Reshaping a minibinder against tubulin-specific chaperone A

The surface that this binder covered on tubulin-specific chaperone A, from Gamasina, was long and almost entirely helical, with nonpolar side chains set among many acidic and basic ones. The binder was a highly charged, two-helix minibinder of 79 residues. All structures and binding effects described here came from computation, not experiment.

Target sequence: MSSKPDPRLRTIKIKSGTVNRLAKEVVAYQKESVREEERLAKMKSEGQEENRIKLQEKVILESQMMIPDCRKRLITAWEELEALLSSEKDLEENEDYISARKILDEAQPQLA

Starting binder sequence: ERRRRRRNRFRRWRRRMRMIREIFRYMLDRGEGGDDEEIIEMYERGVERMFRMNAEEDEEEDEEEEEEEEEERRRRARR

Co-folded model of the target and the binder:
Amino acid sequence: MSSKPDPRLRTIKIKSGTVNRLAKEVVAYQKESVREEERLAKMKSEGQEENRIKLQEKVILESQMMIPDCRKRLITAWEELEALLSSEKDLEENEDYISARKILDEAQPQLA
Amino acid sequence: ERRRRRRNRFRRWRRRMRMIREIFRYMLDRGEGGDDEEIIEMYERGVERMFRMNAEEDEEEDEEEEEEEEEERRRRARR
């Protein structure tokens, strides 16, 4: 049980939080895009007016545009955290270090 | 609390996009604000403004995070 904060562990926690947040944001944008595509399919099956369809198509495109930007930010944050963990291996048995490594592993599929 | 809301970029973006979508869907339904082509063009401009604003906010948040990390390093070095 540590009663004193270690500045290195605090930095690890901050950077792992950033990676975790960005990874969840990539997934959230992907889910939003899928929902808007489902909405478009329903609108077409209902025979909705052409300009309503056109607007919905632009909604989908804009939701998809967020994904590459968010992924770029995730890749940068992921690489920074990975480098930090590699340089601080003497902390590898600490709970915060282990949690950060788990976050890296869980976020890795979202880098592609 | 306000800092927490700013950190949740997806929720902020979803709220803003949902508001714009509802406004322009309403305008198309009612035929208000111009003809349909004008309404769709206004939607596109509103989204472009939101993308620009989001990029500025994300950059500010990234800089704030870097400043917090740098300040922590300086505290560590002074000890």

Each variant was made from the best design so far and compared with it. Mutations always refer to the binder.

The first variant combined R7K, R14Q and L28Y. Binder Arg7 had no steady partner, Arg14 lay near the target's Arg35, and Leu28 rested against the target's Leu55. With these mutations installed, the binder was predicted to be far inferior. It could not be placed reliably on the target, so no new contacts could explain the loss.

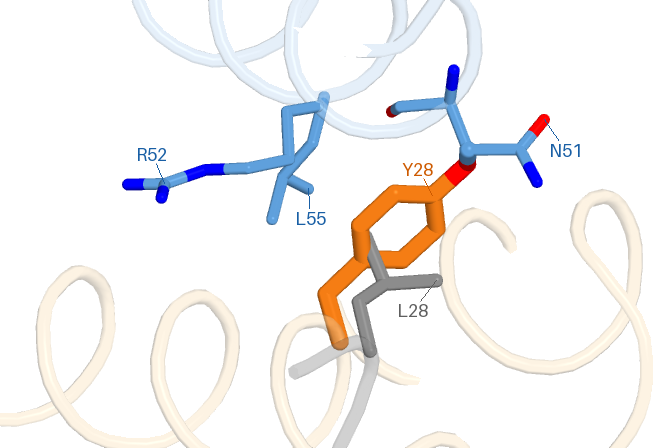
L28Y is shown beside target Asn51, Arg52 and Leu55, with the old side chain gray, the new one orange and the target's residues blue. Here and below, any dashes link polar atoms that lie close in one sampled model; the text follows the consensus of the predictions, so the two can differ.

F10E, E69D and E72M changed binder residues that had touched, respectively, the target's Ala28 and Tyr29, its Ile14, and its Arg10 through a salt bridge. Applied together, they yielded a far looser predicted binder. No dependable pose emerged. Putting a charge in place of a packed ring may have been costly, but that change was not isolated.

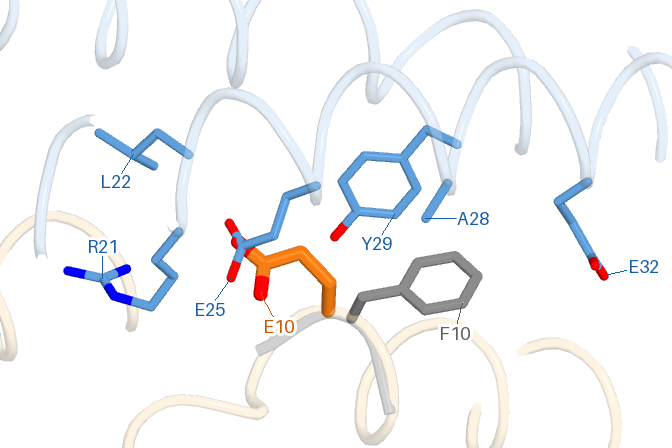
F10E is overlaid on the earlier pose, near target Glu25, Ala28, Tyr29 and Glu32.

Y43W enlarged binder Tyr43, in the second helix, which lay against target Leu55, Lys58, Val59 and Glu62 and hydrogen-bonded to that glutamate. The mutation rendered the binder less potent in the prediction. Its placement became uncertain, perhaps because tryptophan is bulkier and lacks tyrosine's hydroxyl.

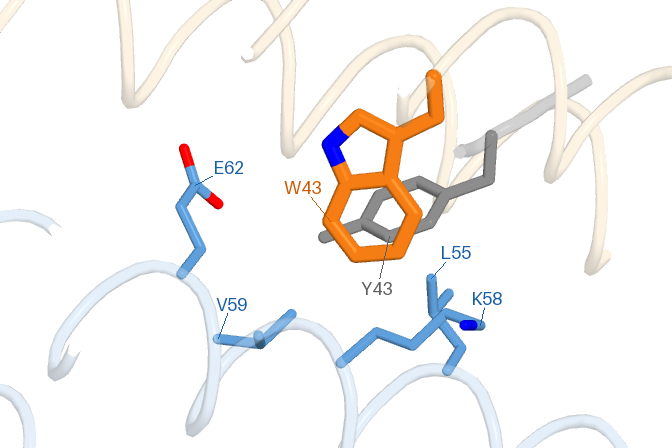
Y43W is shown among target Leu55, Lys58, Val59 and Glu62.

F10Y, R21E and A55S came next. Binder Phe10 touched target Ala28 and Tyr29, binder Arg21 formed salt bridges with target Glu32 and Glu36, and binder Ala55 grazed target Arg73. Introduced together, the mutations produced a large loss in predicted binding. No reliable complex formed, and a charge reversal facing the target's glutamates was a plausible cause.

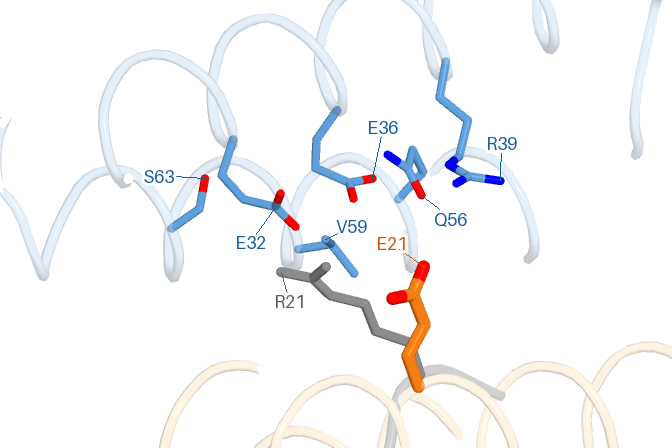
R21E is overlaid on the earlier pose, near target Glu32, Glu36 and Val59.

Y43A removed the binder ring that spanned target Leu55, Lys58, Val59 and Glu62. Taken alone, this variant was expected to bind far less tightly than the starting design. It found no settled position, suggesting that the tyrosine's packing and hydrogen bond helped anchor the binder.

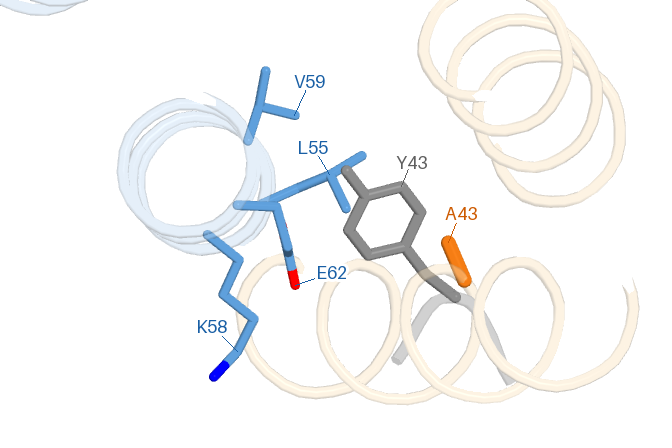
Y43A is overlaid on the earlier pose, against target Leu55, Lys58, Val59 and Glu62.

R25F, E65K and R76F altered both helices. Binder Arg25 paired with target Glu36 and hydrogen-bonded to Gln56, but sat near the target's positive Arg39 and Arg52. Binder Glu65 paired with target Arg21, and binder Arg76 had no steady contact. Per the model, binding moved sharply upward, and all three mutations were carried forward.

The new Phe25 nestled against target Met43, Arg52, Leu55 and Gln56, and Phe76 met target Pro7. Lys65 now faced a like charge in target Arg21. Added nonpolar packing and relief of repulsion around position 25 probably outweighed the lost salt bridges, though no single mutation could be credited.

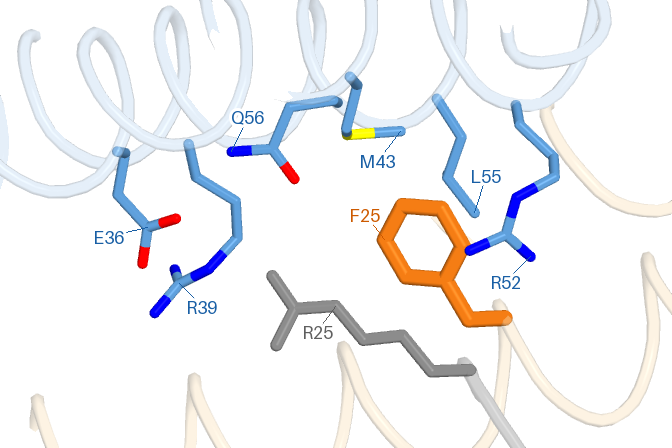
R25F is shown with target Glu36, Arg39, Met43, Arg52, Leu55 and Gln56.

R18I, D36Y and A55W replaced an arginine paired with target Glu32, an aspartate hydrogen-bonded to target Asn51, and an alanine without a steady partner. With these installed, the binder was predicted to be inferior. Its Tyr36 touched target Asn51 and Lys54, but Ile18 made no lasting contact and Trp55 only brushed target Arg73. The added bulk apparently failed to repay the lost salt bridge.

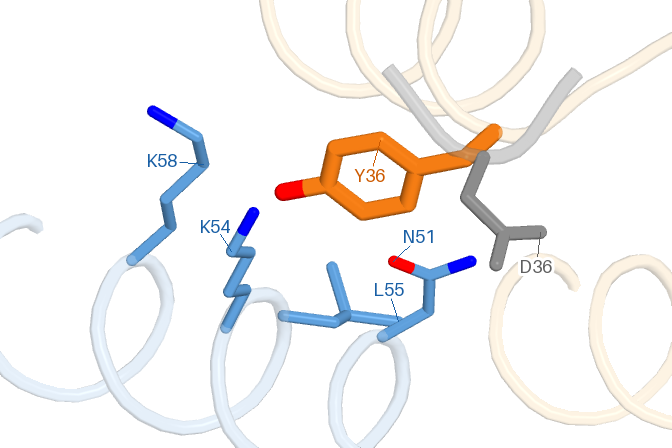
D36Y is shown near target Asn51, Lys54, Leu55 and Lys58.

M17E, R21W and K65S followed. Binder Met17 leaned on target Glu62, binder Arg21 engaged target Glu36 and Val59, and binder Lys65 faced the target's own Arg21. Together they yielded a far looser binder in the model. No trustworthy pose remained, possibly because adding an acid and removing a base suited this acidic patch poorly.

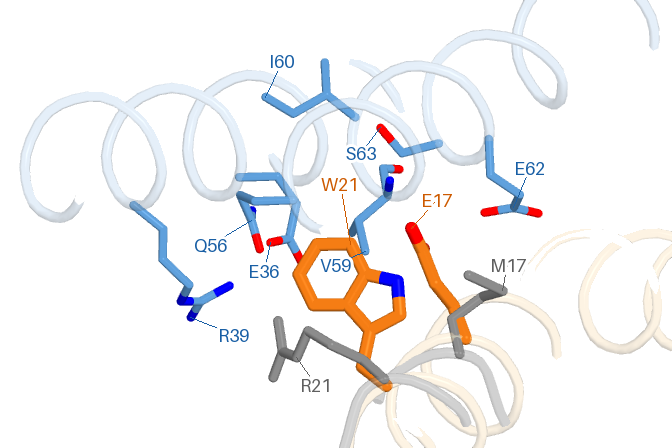
R21W and M17E are overlaid on the earlier pose, near target Glu36, Val59 and Glu62.

F10Y added a hydroxyl to the binder ring lying on target Ala28, Tyr29 and Glu32. It rendered the binder neither more nor less potent in the prediction and was not kept. Tyr10 packed against target Glu25, Ala28 and Tyr29 and hydrogen-bonded to Glu32. Such a bond may gain little when it merely replaces bonds to water.

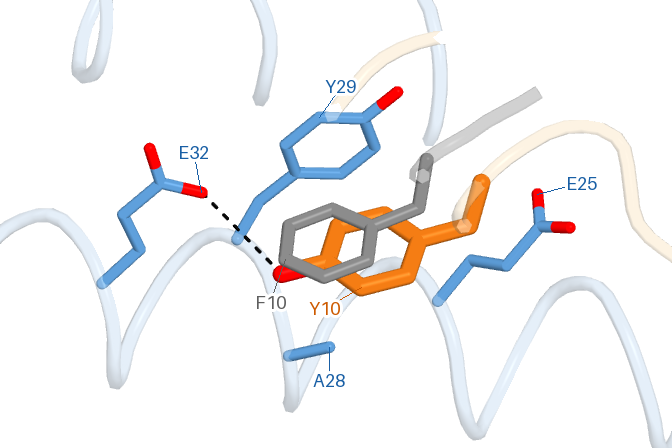
F10Y is shown against target Glu25, Ala28, Tyr29 and Glu32.

R21T, D29R and D58W changed the binder's salt-bridge partners for target Glu36 and Arg52, along with an aspartate that skimmed target Arg73. Introduced into the best design so far, they produced a large computed loss in binding. The binder's position was unresolved. Removing both ion pairs, while setting an arginine opposite target Arg52, offered a likely explanation.

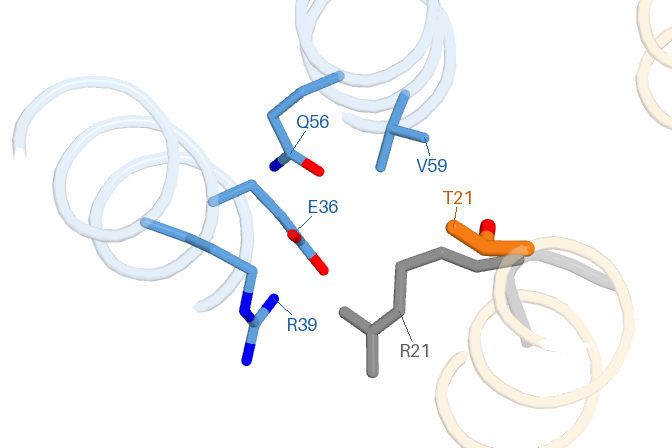
R21T is overlaid on the earlier pose, near target Glu36, Arg39, Gln56 and Val59.

D36A trimmed binder Asp36, early in the second helix, which hydrogen-bonded to target Asn51 but lay close to target Glu49. Taken alone, the variant was expected to bind more tightly, and it became the best design so far. Ala36 still touched target Asn51. Removing the repulsion between acids was probably worth more than the hydrogen bond.

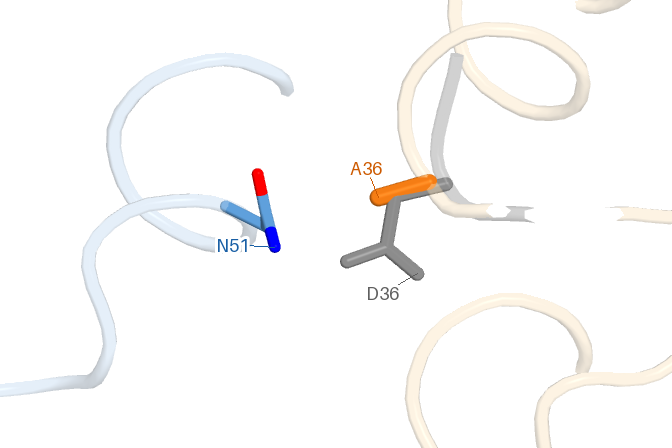
D36A is shown beside target Asn51.

F24Y modified a first-helix ring that only just reached target Leu55. Per the model, binding moved neither up nor down, so phenylalanine stayed. The tyrosine made the same marginal contact, and its hydroxyl apparently found no partner on the target.

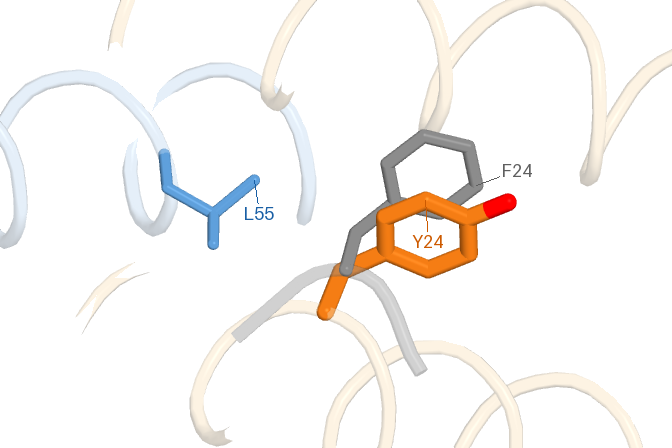
F24Y is shown beside target Leu55.

A55S, D62T and F76Y all fell in the second helix. Binder Ala55 grazed target Arg73, binder Asp62 formed a salt bridge with it, and binder Phe76, in this design, brushed target Arg10. With these installed, the binder was predicted to be about equivalent, and none was kept. Ser55 stayed peripheral, Thr62 lost the bridge, and Tyr76 rested on target Pro7, so small effects may have cancelled.

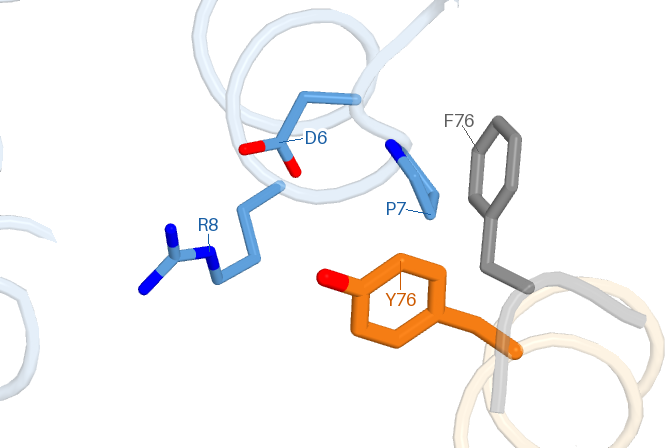
F76Y is shown near target Asp6, Pro7 and Arg8, with the old binder overlaid on the new pose.

M17R, N54R and K65E replaced the methionine against target Glu62, an asparagine with no steady contact, and the lysine facing target Arg21. Applied to this binder, they yielded tighter predicted binding and were carried forward.

Binder Arg17 formed salt bridges with target Glu32 and Glu62, and Arg54 lay against target Met66. The restored Glu65 paired again with target Arg21 and hydrogen-bonded to target Thr18. Better charge matching on both helices was the likely reason, although each mutation's share remained unknown.

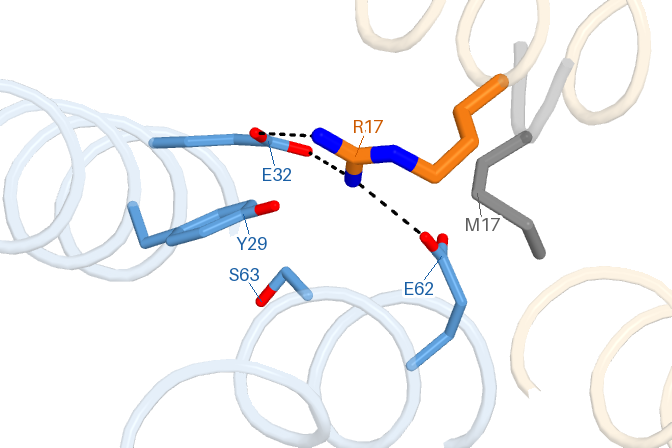
M17R is shown with target Tyr29, Glu32, Glu62 and Ser63.

R6M, F51M and E69D came next. Binder Arg6 pressed against target Arg21, Phe51 covered target Glu62, Met65 and Met66, and Glu69 engaged target Ile14 and Lys15. The set left the binder about as potent in the model and was not adopted. Met6 touched target Thr18, Arg21 and Leu22, Met51 touched target Met66 and Asp69, and the binder's Asp69 paired with target Arg10. One set of contacts seemed to have replaced another of similar worth.

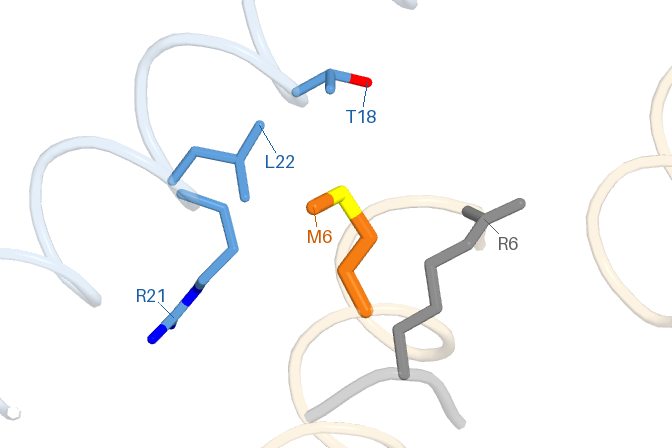
R6M is shown against target Thr18, Arg21 and Leu22.

R21Q, L28I and R79L were then combined. Binder Arg21 by now bridged target Glu32, Glu36 and Glu62, Leu28 touched target Asn51, Arg52 and Leu55, and the terminal Arg79 grazed target Lys4. The mutations produced a loss in predicted binding. Gln21 kept target Val59 and hydrogen-bonded to Glu62, Ile28 retained only target Asn51, and Leu79 had no steady contact. Both lost charge pairing and reduced packing may have contributed.

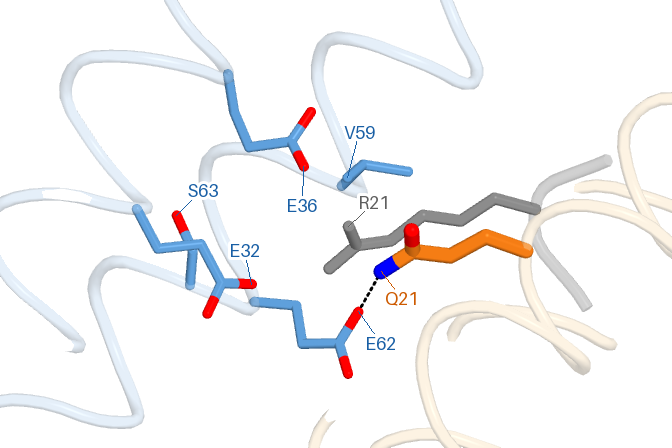
R21Q is shown among target Glu32, Glu36, Val59 and Glu62.

R6K, L28Y and E44P changed the arginine beside target Arg21, the leucine on target Asn51, Arg52 and Leu55, and a glutamate paired with target Lys58. This variant was expected to bind far less tightly than the best design so far. It gave no credible pose. Proline may have disrupted the second helix, though L28Y had also featured in an earlier large loss.

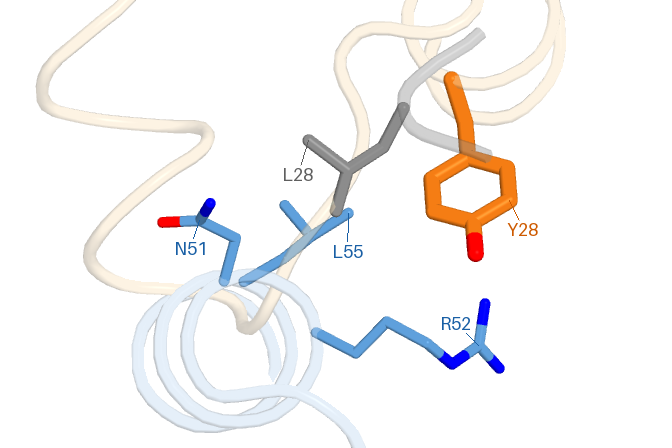
L28Y is overlaid on the earlier pose, near target Asn51, Arg52 and Leu55.

Y43K, R54H and D62G replaced the tyrosine bonded to target Glu62, the arginine on target Met66, and an aspartate bridging target Arg21 and Arg73. Per the model, binding moved steeply downward. The binder could not be positioned with confidence. Losing Tyr43 was a likely cause, given the single mutations there, and glycine may also have loosened the helix.

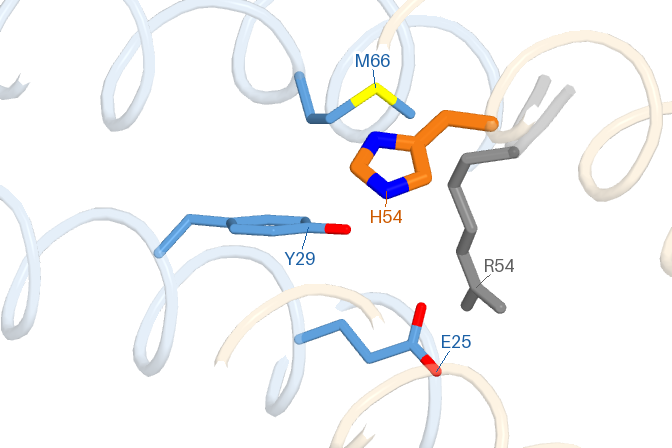
R54H is overlaid on the earlier pose, near target Glu25, Tyr29 and Met66.

R54K, E61D and F76Q altered binder residues that touched target Met66, Arg21 and Pro7, respectively. With these installed, the binder was predicted to be about equivalent, and they were not retained. Lys54 only skimmed target Tyr29 and Met66, while Gln76 still met target Pro7. Asp61 lost the salt bridge to target Arg21 but also escaped target Glu25, which may have compensated.

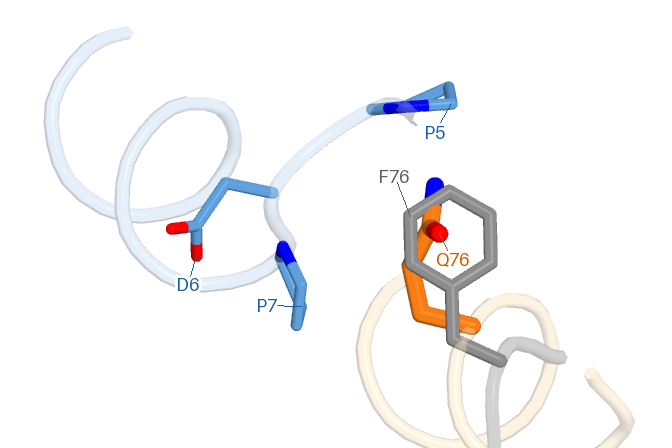
F76Q is shown beside target Pro5, Asp6 and Pro7.

The best design overall carried M17R, R25F, D36A, N54R and R76F, with position 65 back to its original glutamate. It was predicted to bind far better than the start, and its interface was modelled with confidence.

Final binder sequence: ERRRRRRNRFRRWRRRRRMIREIFFYMLDRGEGGDAEEIIEMYERGVERMFRMRAEEDEEEDEEEEEEEEEERRRFARR

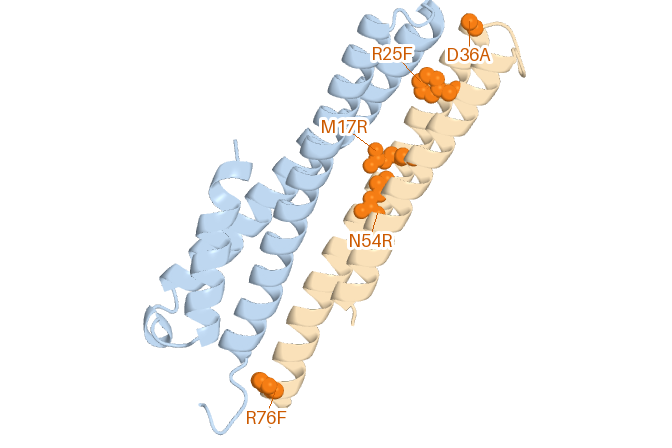
The whole final complex is shown with the target pale blue, the binder pale orange and the side chains that differ from the start as orange spheres.

Overall, the predictions favored fitted packing around the target's Leu55 and Val59. Binder position 43 preferred tyrosine to either tryptophan or alanine. Phenylalanine at 25 and leucine at 28 extended that packing, although the evidence for them came from combined mutations. Position 10 accepted phenylalanine or tyrosine over target Ala28 and Tyr29, and position 36 did better with alanine than with an acid near target Glu49.

The predictions also favored charges matched patch by patch: binder arginines at 17 and 21 facing target Glu32, Glu36 and Glu62, and binder acids at 29, 44 and 65 facing target Arg52, Lys58 and Arg21. Every variant that replaced binder Arg21 fared worse, though always alongside other mutations. Binder positions 6, 24, 51, 54 and 76 appeared more forgiving. The changes to avoid, by these predictions, were replacing binder Tyr43 or Arg21, presenting acids to the target's glutamate patch and, more tentatively, putting tyrosine at 28 or proline within a contacting helix.